The target is a protein-tyrosine-phosphatase from Lactobacillaceae.

Target sequence: MVDCKINPNAVRTKKISFLERNAQIIAEPQRLYKLVEDGGLAQVTATSLVGTFGDQVQRTAKEFVKCGLVQVVASDAHTLKNRGFAMTKAYEVLNEMNSKYPERFATNARDLLNGEQIDTGEIVMPRKQRKH

Starting minibinder sequence: SINKPRAIVRNLLAYMPGPYAKPILREILKGKNLSKKEIKKILKEAVKIIKKAESGKSNFSISKEEAKEFIKAIKSVAKELGIDVDFSDDD

The predicted pose of the binder on its target:
Amino acid sequence: MVDCKINPNAVRTKKISFLERNAQIIAEPQRLYKLVEDGGLAQVTATSLVGTFGDQVQRTAKEFVKCGLVQVVASDAHTLKNRGFAMTKAYEVLNEMNSKYPERFATNARDLLNGEQIDTGEIVMPRKQRKH
Amino acid sequence: SINKPRAIVRNLLAYMPGPYAKPILREILKGKNLSKKEIKKILKEAVKIIKKAESGKSNFSISKEEAKEFIKAIKSVAKELGIDVDFSDDD
Repeated sequence: MVDCKINPNAVRTKKISFLERNAQIIAEPQRLYKLVEDGGLAQVTATSLVGTFGDQVQRTAKEFVKCGLVQVVASDAHTLKNRGFAMTKAYEVLNEMNSKYPERFATNARDLLNGEQIDTGEIVMPRKQRKH
Repeated sequence: SINKPRAIVRNLLAYMPGPYAKPILREILKGKNLSKKEIKKILKEAVKIIKKAESGKSNFSISKEEAKEFIKAIKSVAKELGIDVDFSDDD
């Protein structure tokens, strides 16, 4: 399950509407591309990155990271009670993907929490991830 | 709307890993133009919320190890800012 949210502190008025379904994002990842292209920000859930929800969800989360479509990692407090706090492991996954990702995502989290603008940089159209 | 200390702490727990908590917490508190009295209230509330989450009495849970890292970061920032905080009342 990939859970993505628009950051209201960095959002112009039109960007609040896409958090309805993780399944839609997996099936049509170009929807997330369009929202970020229009100036939206997105977050990825730590449990998605670490593989708790299965390989397809993890590959989708990693694709979004690689494509620049998610800017912060967020915990899912409602689902982590039995699995602990997955943020540290998620940052280990980010480090394995690219040694510059942990600092970039931590900086983005700081900017989000301070109400400062996050620079999304370049974004790339994501590939749909299939079940094996 | 904004319940300032709770909202700040919940956002910290939602977005930051323990290893990055201290420098980020310092920058967030600096960027909000807060008095020492206001910062003291935020840091006391942060420890209270983290301990409640650790004990299972909250909407979310946090591991014992992660809670200790956040509390250590909070105490360190309090010391750096010269804020005399008694966290024992939060227990």

All structures and binding outcomes described here are computed predictions rather than measurements.

## Round 1

For binder Leu12 to Glu, the prediction is that binding is sharply down. Leu12 lies in helix 1 and only grazes the target's Leu113, yet the Glu variant cannot be placed on the target with confidence. A charge may be poorly tolerated beside this nonpolar residue, or the leucine may support the binder's own fold. The starting design remains the running best.

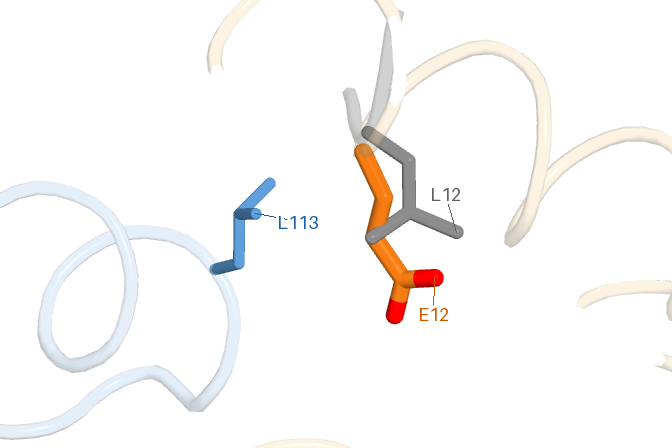
Leu12 to Glu beside target Leu113, with the old side chain in gray, the new one in orange and target residues in blue. Each close-up shows one of several predicted models, with close polar atoms joined by dashes; the description keeps to bonds found in a majority of the models.

## Round 2

Carrying Leu13 to Asn and Glu66 to Asp, the binder is predicted to attach less firmly. In helix 1, Asn13 makes a backbone hydrogen bond to the target's Ser75, which the leucine only brushed. In helix 4, the shorter Asp66 loses the glutamate's hydrogen bond to target Thr88. Binder Met16 and Ile28 also come away from target Leu113. These losses may outweigh the new bond, and neither mutation is kept.

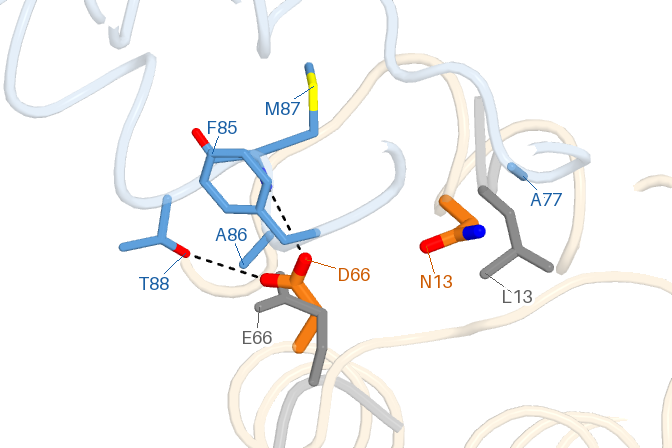
Glu66 to Asp and Leu13 to Asn, with target Ala77, Phe85, Ala86, Met87 and Thr88.

## Round 3

For the variant with Ile8 to Arg and Ala14 to Asn, both in helix 1, we would expect stronger binding than the running best's. Ile8 has no stable contact with the target, whereas the longer Arg8 just reaches its Leu113 and Asn114. Asn14 preserves the backbone-to-backbone hydrogen bond with target Ser75. Binder Tyr15 trades its hydrogen bond to target Gln43 for one from its backbone to Tyr91, and adds packing on Ala109. Neither mutation can be credited alone, and both are carried forward.

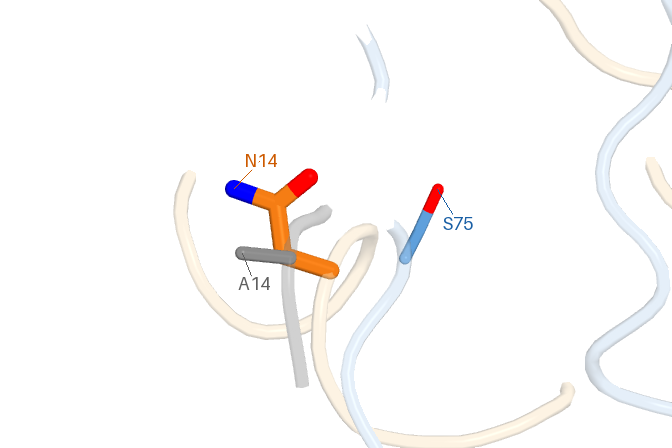
Ala14 to Asn beside target Ser75.

## Round 4

The mutant combining Tyr15 to Ile, Phe60 to Trp and Glu66 to Tyr is predicted to have reduced affinity. The Tyr15 ring spans the target's Val72, Ala74, Ala109, Leu112 and Leu113, while the smaller isoleucine reaches only Ala109 and Leu113. Trp60, in a loop, packs against target Arg83. Tyr66 rests on target Gly84 and Met87 but gives up the glutamate's contacts with Phe85 and Thr88. Poorer filling of the hydrophobic patch and the lost Thr88 hydrogen bond are both plausible causes. The running best is unchanged.

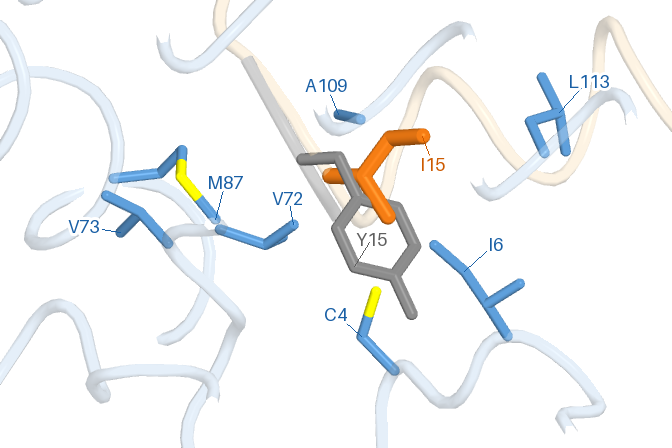
Tyr15 to Ile among target residues including Val72, Val73, Met87, Ala109 and Leu113.

## Round 5

With Arg8 to Asn and Tyr15 to Trp, the computed call is that binding is down. The short Asn8 makes no lasting contact with the target. Trp15 hydrogen-bonds to target Gln43 and still covers Ala74, Leu112 and Leu113, but loses Val72, Ala109 and the backbone bond to Tyr91. Taken with round 4, this suggests that tyrosine fits better than a smaller or larger side chain, although other mutations cloud both comparisons. Arg8 and Tyr15 stay.

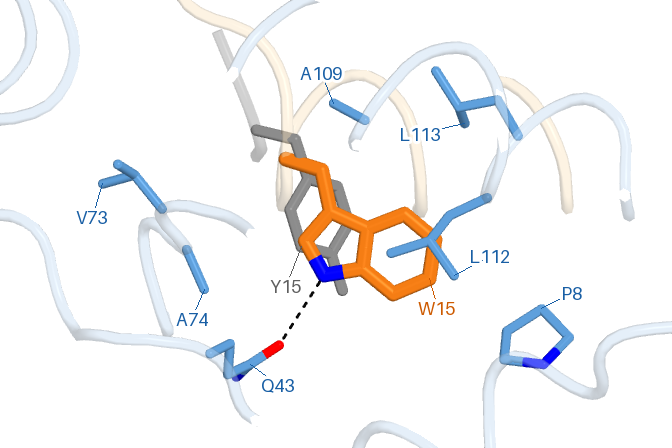
Tyr15 to Trp among target residues including Gln43, Ala74, Ala109, Leu112 and Leu113.

## Round 6

Carrying Pro17 to Asp and Ser58 to Ile, the binder is expected to attach much less firmly. No reliable binding mode emerges. Pro17, in the loop after helix 1, sits against the target's Met87, Thr88 and Tyr91, whereas Ser58, in another loop, has only a glancing contact with target Lys81. Replacing a rigid, nonpolar ring with a flexible, charged residue seems the likelier cause, but it is not tested alone. Both mutations are discarded.

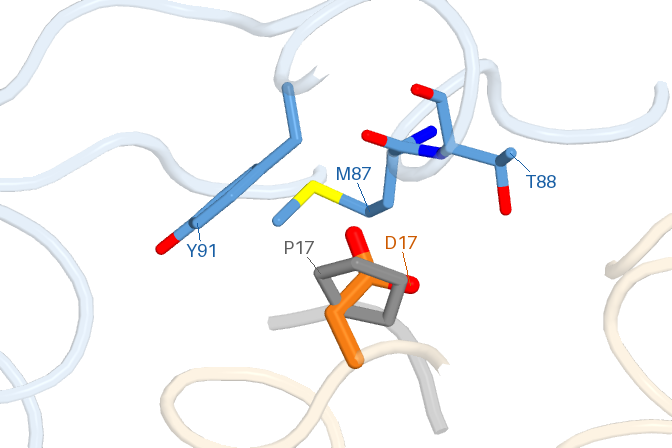
Pro17 to Asp, laid onto the earlier design's pose, with target Met87, Thr88 and Tyr91.

## Round 7

For the variant with Met16 to Gln and Ser61 to Thr, we would expect far weaker binding than the running best's. Again the modelled complex is too uncertain to interpret. Met16, in a loop, lies against the target's Tyr91 and Ala106, where a polar amide could be costly to bury. Ser61 only skims target Leu80, Lys81 and Arg83, though a branched threonine might alter the shape of its loop. Neither mutation is retained.

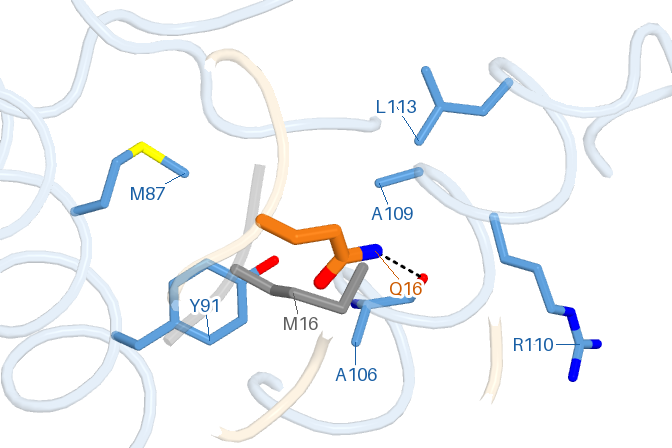
Met16 to Gln among target Met87, Tyr91, Ala106, Ala109, Arg110 and Leu113.

## Round 8

The single mutation Ile62 to Leu is classed by the prediction as affinity-reducing. This binder loop residue moves from light contact with the target's Arg83 and Gly84 to packing on Phe85. Elsewhere, binder Asn11 and Leu12 lose their packing on target Leu113, and Tyr15 exchanges its backbone bond to target Tyr91 for a bond to Gln43. In this sequence, the local gain may come at the expense of how helix 1 sits. The running best keeps Ile62.

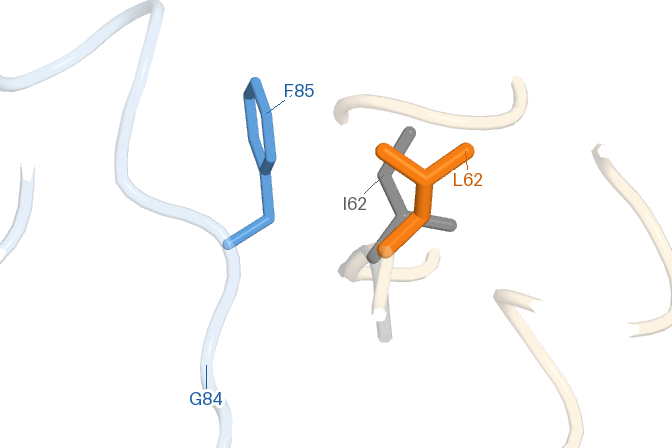
Ile62 to Leu beside target Gly84 and Phe85.

## Round 9

For Met16 to Val, Ile24 to Val and Ile83 to Val together, the prediction is that binding is up. Val16 stays nonpolar but gives up packing on the target's Tyr91 and Ala106, and lightly touches Met87 and Ala109 instead. Val24, in helix 2, keeps its contact with target Arg110, and binder position 83 remains off the interface. Binder Arg8 now packs on target Leu113 and hydrogen-bonds to its backbone, while Asn11 and Leu12 leave that residue. The smaller side chains may let the binder settle differently. All three mutations enter the running best.

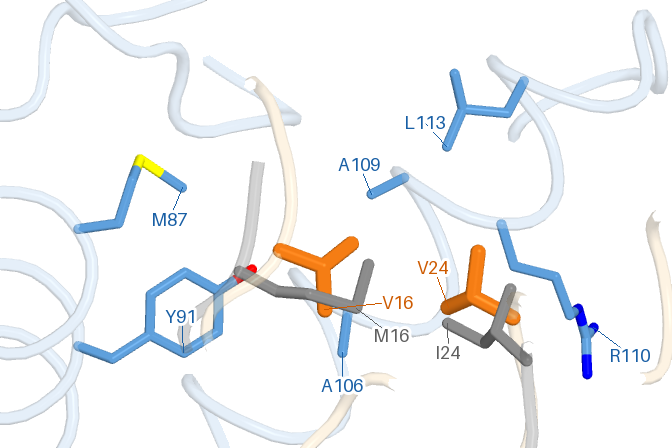
Met16 to Val and Ile24 to Val, with target Met87, Tyr91, Ala106, Ala109, Arg110 and Leu113.

## Round 10

Carrying Asn14 to Asp and Pro23 to Leu, the binder is predicted to attach about as firmly as the running best. Asp14 retains the backbone-to-backbone bond with the target's Ser75 but loses a second hydrogen bond that Asn14 makes to that residue. In helix 2, Leu23 packs on target Ala106, whereas the proline only grazed Arg110. The changes may offset each other or may both matter little, and neither is adopted.

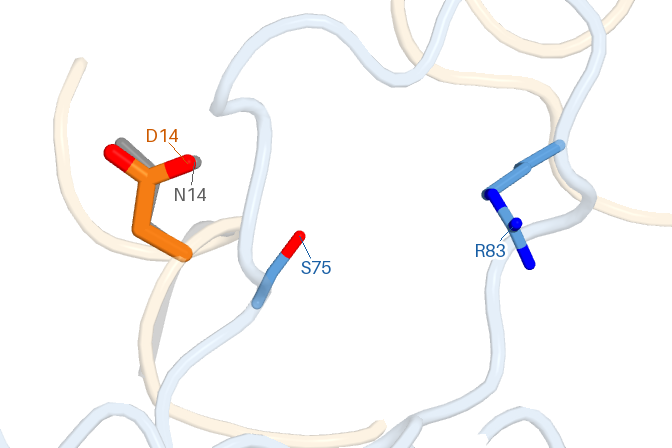
Asn14 to Asp, with target Ser75 and Arg83.

## Round 11

For the variant with Val24 to Tyr and Ser63 to Thr, we would expect much weaker binding than the running best's. Both residues nevertheless gain contacts. Tyr24 spreads over the target's Ala106, Thr107 and Arg110 and hydrogen-bonds to Thr107, while Thr63, in a loop, reaches target Gly84 and Phe85. However, binder Arg8 loses its hold on target Leu113, and binder Tyr20 lifts off target Ala106. The bulky ring may displace more useful interactions than it adds. The running best stands.

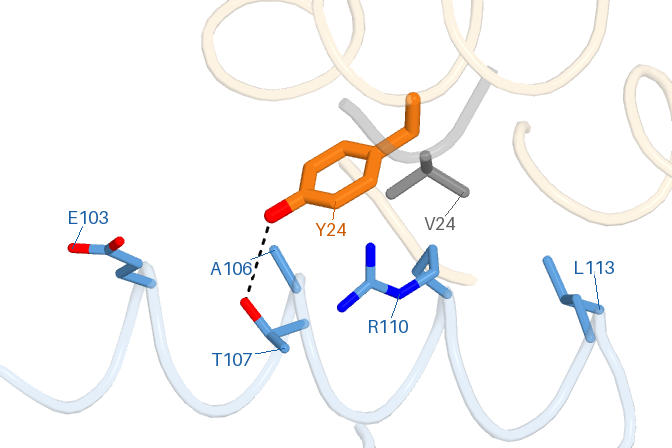
Val24 to Tyr among target Glu103, Ala106, Thr107, Arg110 and Leu113.

## Round 12

Ile62 to Leu, now tested on the design from round 9, is predicted to enhance affinity. The side chain shifts from a faint contact with the target's Gly84 to a faint one with Phe85, which hardly explains the gain. The same mutation scores the opposite way in round 8, and the two backgrounds differ only by the three valines, so its effect appears to depend on the rest of the binder. Leu62 is carried forward.

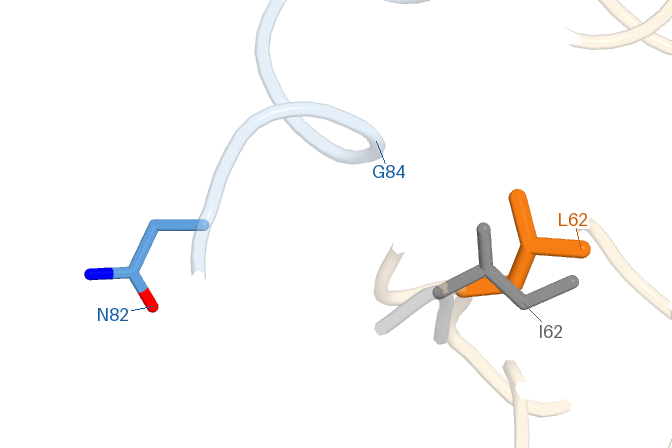
Ile62 to Leu, with target Asn82 and Gly84.

## Round 13

With Leu13 to Phe and Glu27 to Ser, the computed call is that binding is up. Leu13 has no steady partner in the running best, while the larger Phe13 just reaches the target's Phe85. In helix 2, Ser27 still packs on target Arg110 and replaces the glutamate's packing on Asn114 with a hydrogen bond. A small hydroxyl plausibly suits this polar spot, though the phenylalanine may contribute too. Both mutations join the running best.

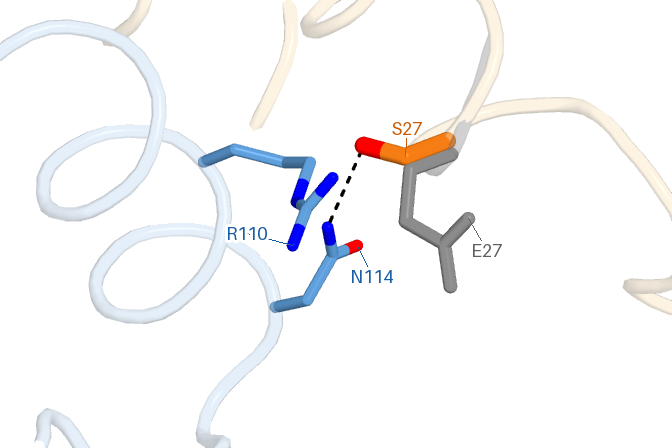
Glu27 to Ser beside target Arg110 and Asn114.

## Round 14

Carrying Pro23 to Trp and Ile28 to His, both in helix 2, the binder is expected to attach far less firmly. Trp23 covers the target's Ala106, Thr107 and Arg110. His28 packs on target Leu113 and Asn114, which the isoleucine only brushed, and hydrogen-bonds to Asn114. The binder shifts as a whole, however, so that its Arg8 loses target Asn114 and its Tyr15 loses target Leu113. As in round 11, added bulk on helix 2 may pry helix 1 from its contacts. Neither mutation is kept.

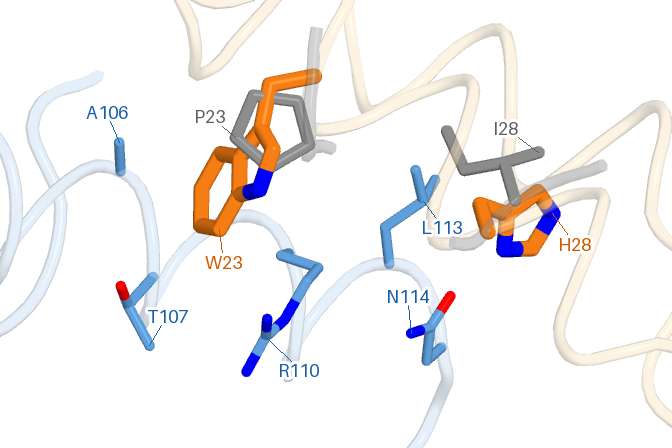
Ile28 to His and Pro23 to Trp, with target Ala106, Thr107, Arg110, Leu113 and Asn114.

## Round 15

For the variant with Asn14 to Leu, Ser27 to Met and Asn59 to Asp, we would expect far weaker binding than the running best's. Leu14 keeps the backbone bond to the target's Ser75. Met27 lies along target Arg110, Asn114 and Glu116 but loses the serine's hydrogen bond, and Asp59, in a loop, gains a backbone-to-backbone bond with target Lys81. These contacts do not account for so large a drop, although placing sizeable nonpolar side chains beside polar residues may contribute. All three mutations are set aside.

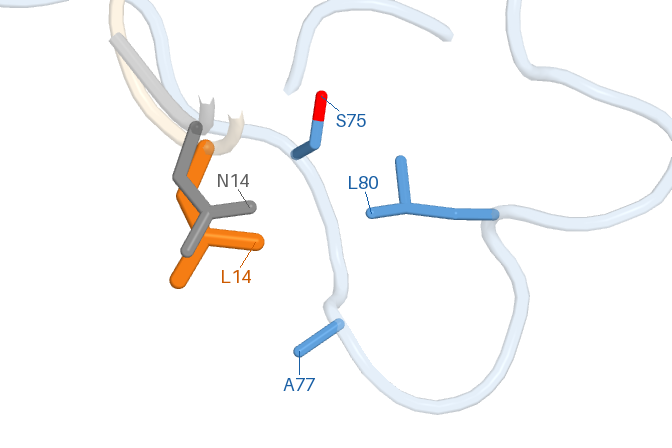
Asn14 to Leu, with target Ser75, Ala77 and Leu80.

## Round 16

The mutant with Arg8 to Ser, Ile28 to His and Glu66 to Trp is predicted to have greatly reduced affinity. It yields no trustworthy complex. Serine is probably too short to reproduce Arg8's hydrogen bonds to the backbone of the target's Leu113 and Asn114, next to which binder residue 28 also sits. Tryptophan removes the carboxylate that bonds to target Thr88. Any of the three mutations could be responsible, and the running best is unchanged.

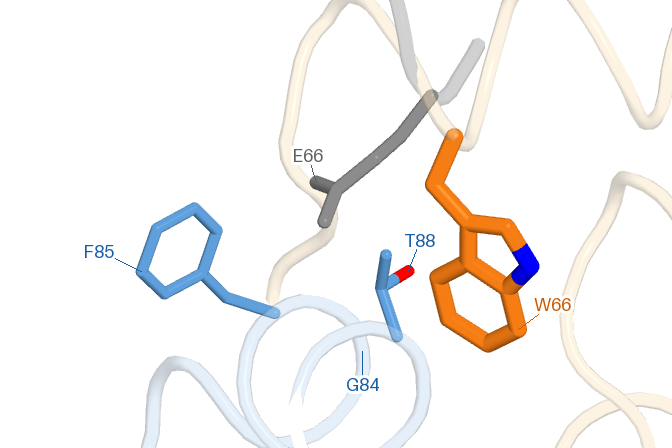
Glu66 to Trp beside target Gly84, Phe85 and Thr88.

## Final design and target preferences

The best design overall is the one from round 13: SINKPRARVRNLFNYVPGPYAKPVLRSILKGKNLSKKEIKKILKEAVKIIKKAESGKSNFSLSKEEAKEFIKAIKSVAKELGVDVDFSDDD

It combines Ile8 to Arg, Leu13 to Phe, Ala14 to Asn, Met16 to Val, Ile24 to Val, Glu27 to Ser, Ile62 to Leu and Ile83 to Val. Its interface is modelled with confidence, and its predicted binding is far stronger than the starting design's.

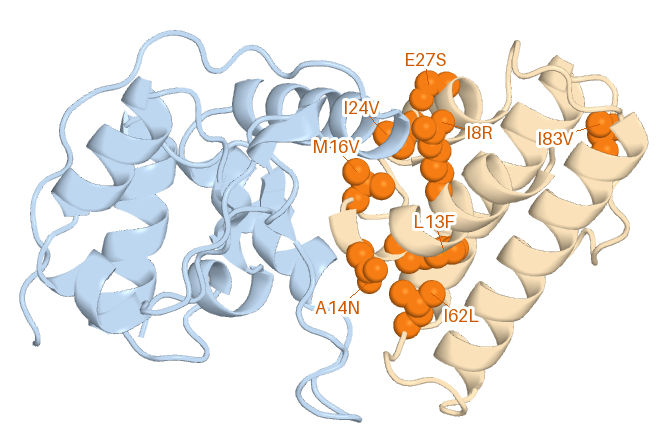
The final complex, with the target in pale blue, the binder in pale orange and side chains that differ from the start as orange spheres.

Most mutations are tested in groups, so preferences at single positions are inferences. The predictions favor a nonpolar and aromatic center. Binder Tyr15 covers the target's Val72, Ala74, Leu112 and Leu113, and Val16 rests on target Ala106. Binder Pro17 and Tyr20 share target Tyr91 and extend to Met87 and Pro102, respectively. Binder Phe60, Leu62 and Phe70 form a second cluster on target Phe85, whose backbone bonds to that of binder Ser61.

Around this center, the predictions favor polar side chains of the right length. Binder Arg8 reaches the backbone of target Leu113 and Asn114, Ser27 bonds to target Asn114, and Glu66 bonds to target Thr88. Position 14 holds target Ser75 through its backbone with every residue tried, and Asn or Asp is accommodated there. A compact residue such as Val suits binder position 24, against target Arg110.

The predictions disfavor designs with charged or polar replacements at binder positions 12, 16 and 17, large rings at 23, 24 and 28, sizeable nonpolar residues at 14 and 27, or substitutions for Arg8, Tyr15 and Glu66. They also caution against adding contacts on helix 2 at the cost of those made by helix 1.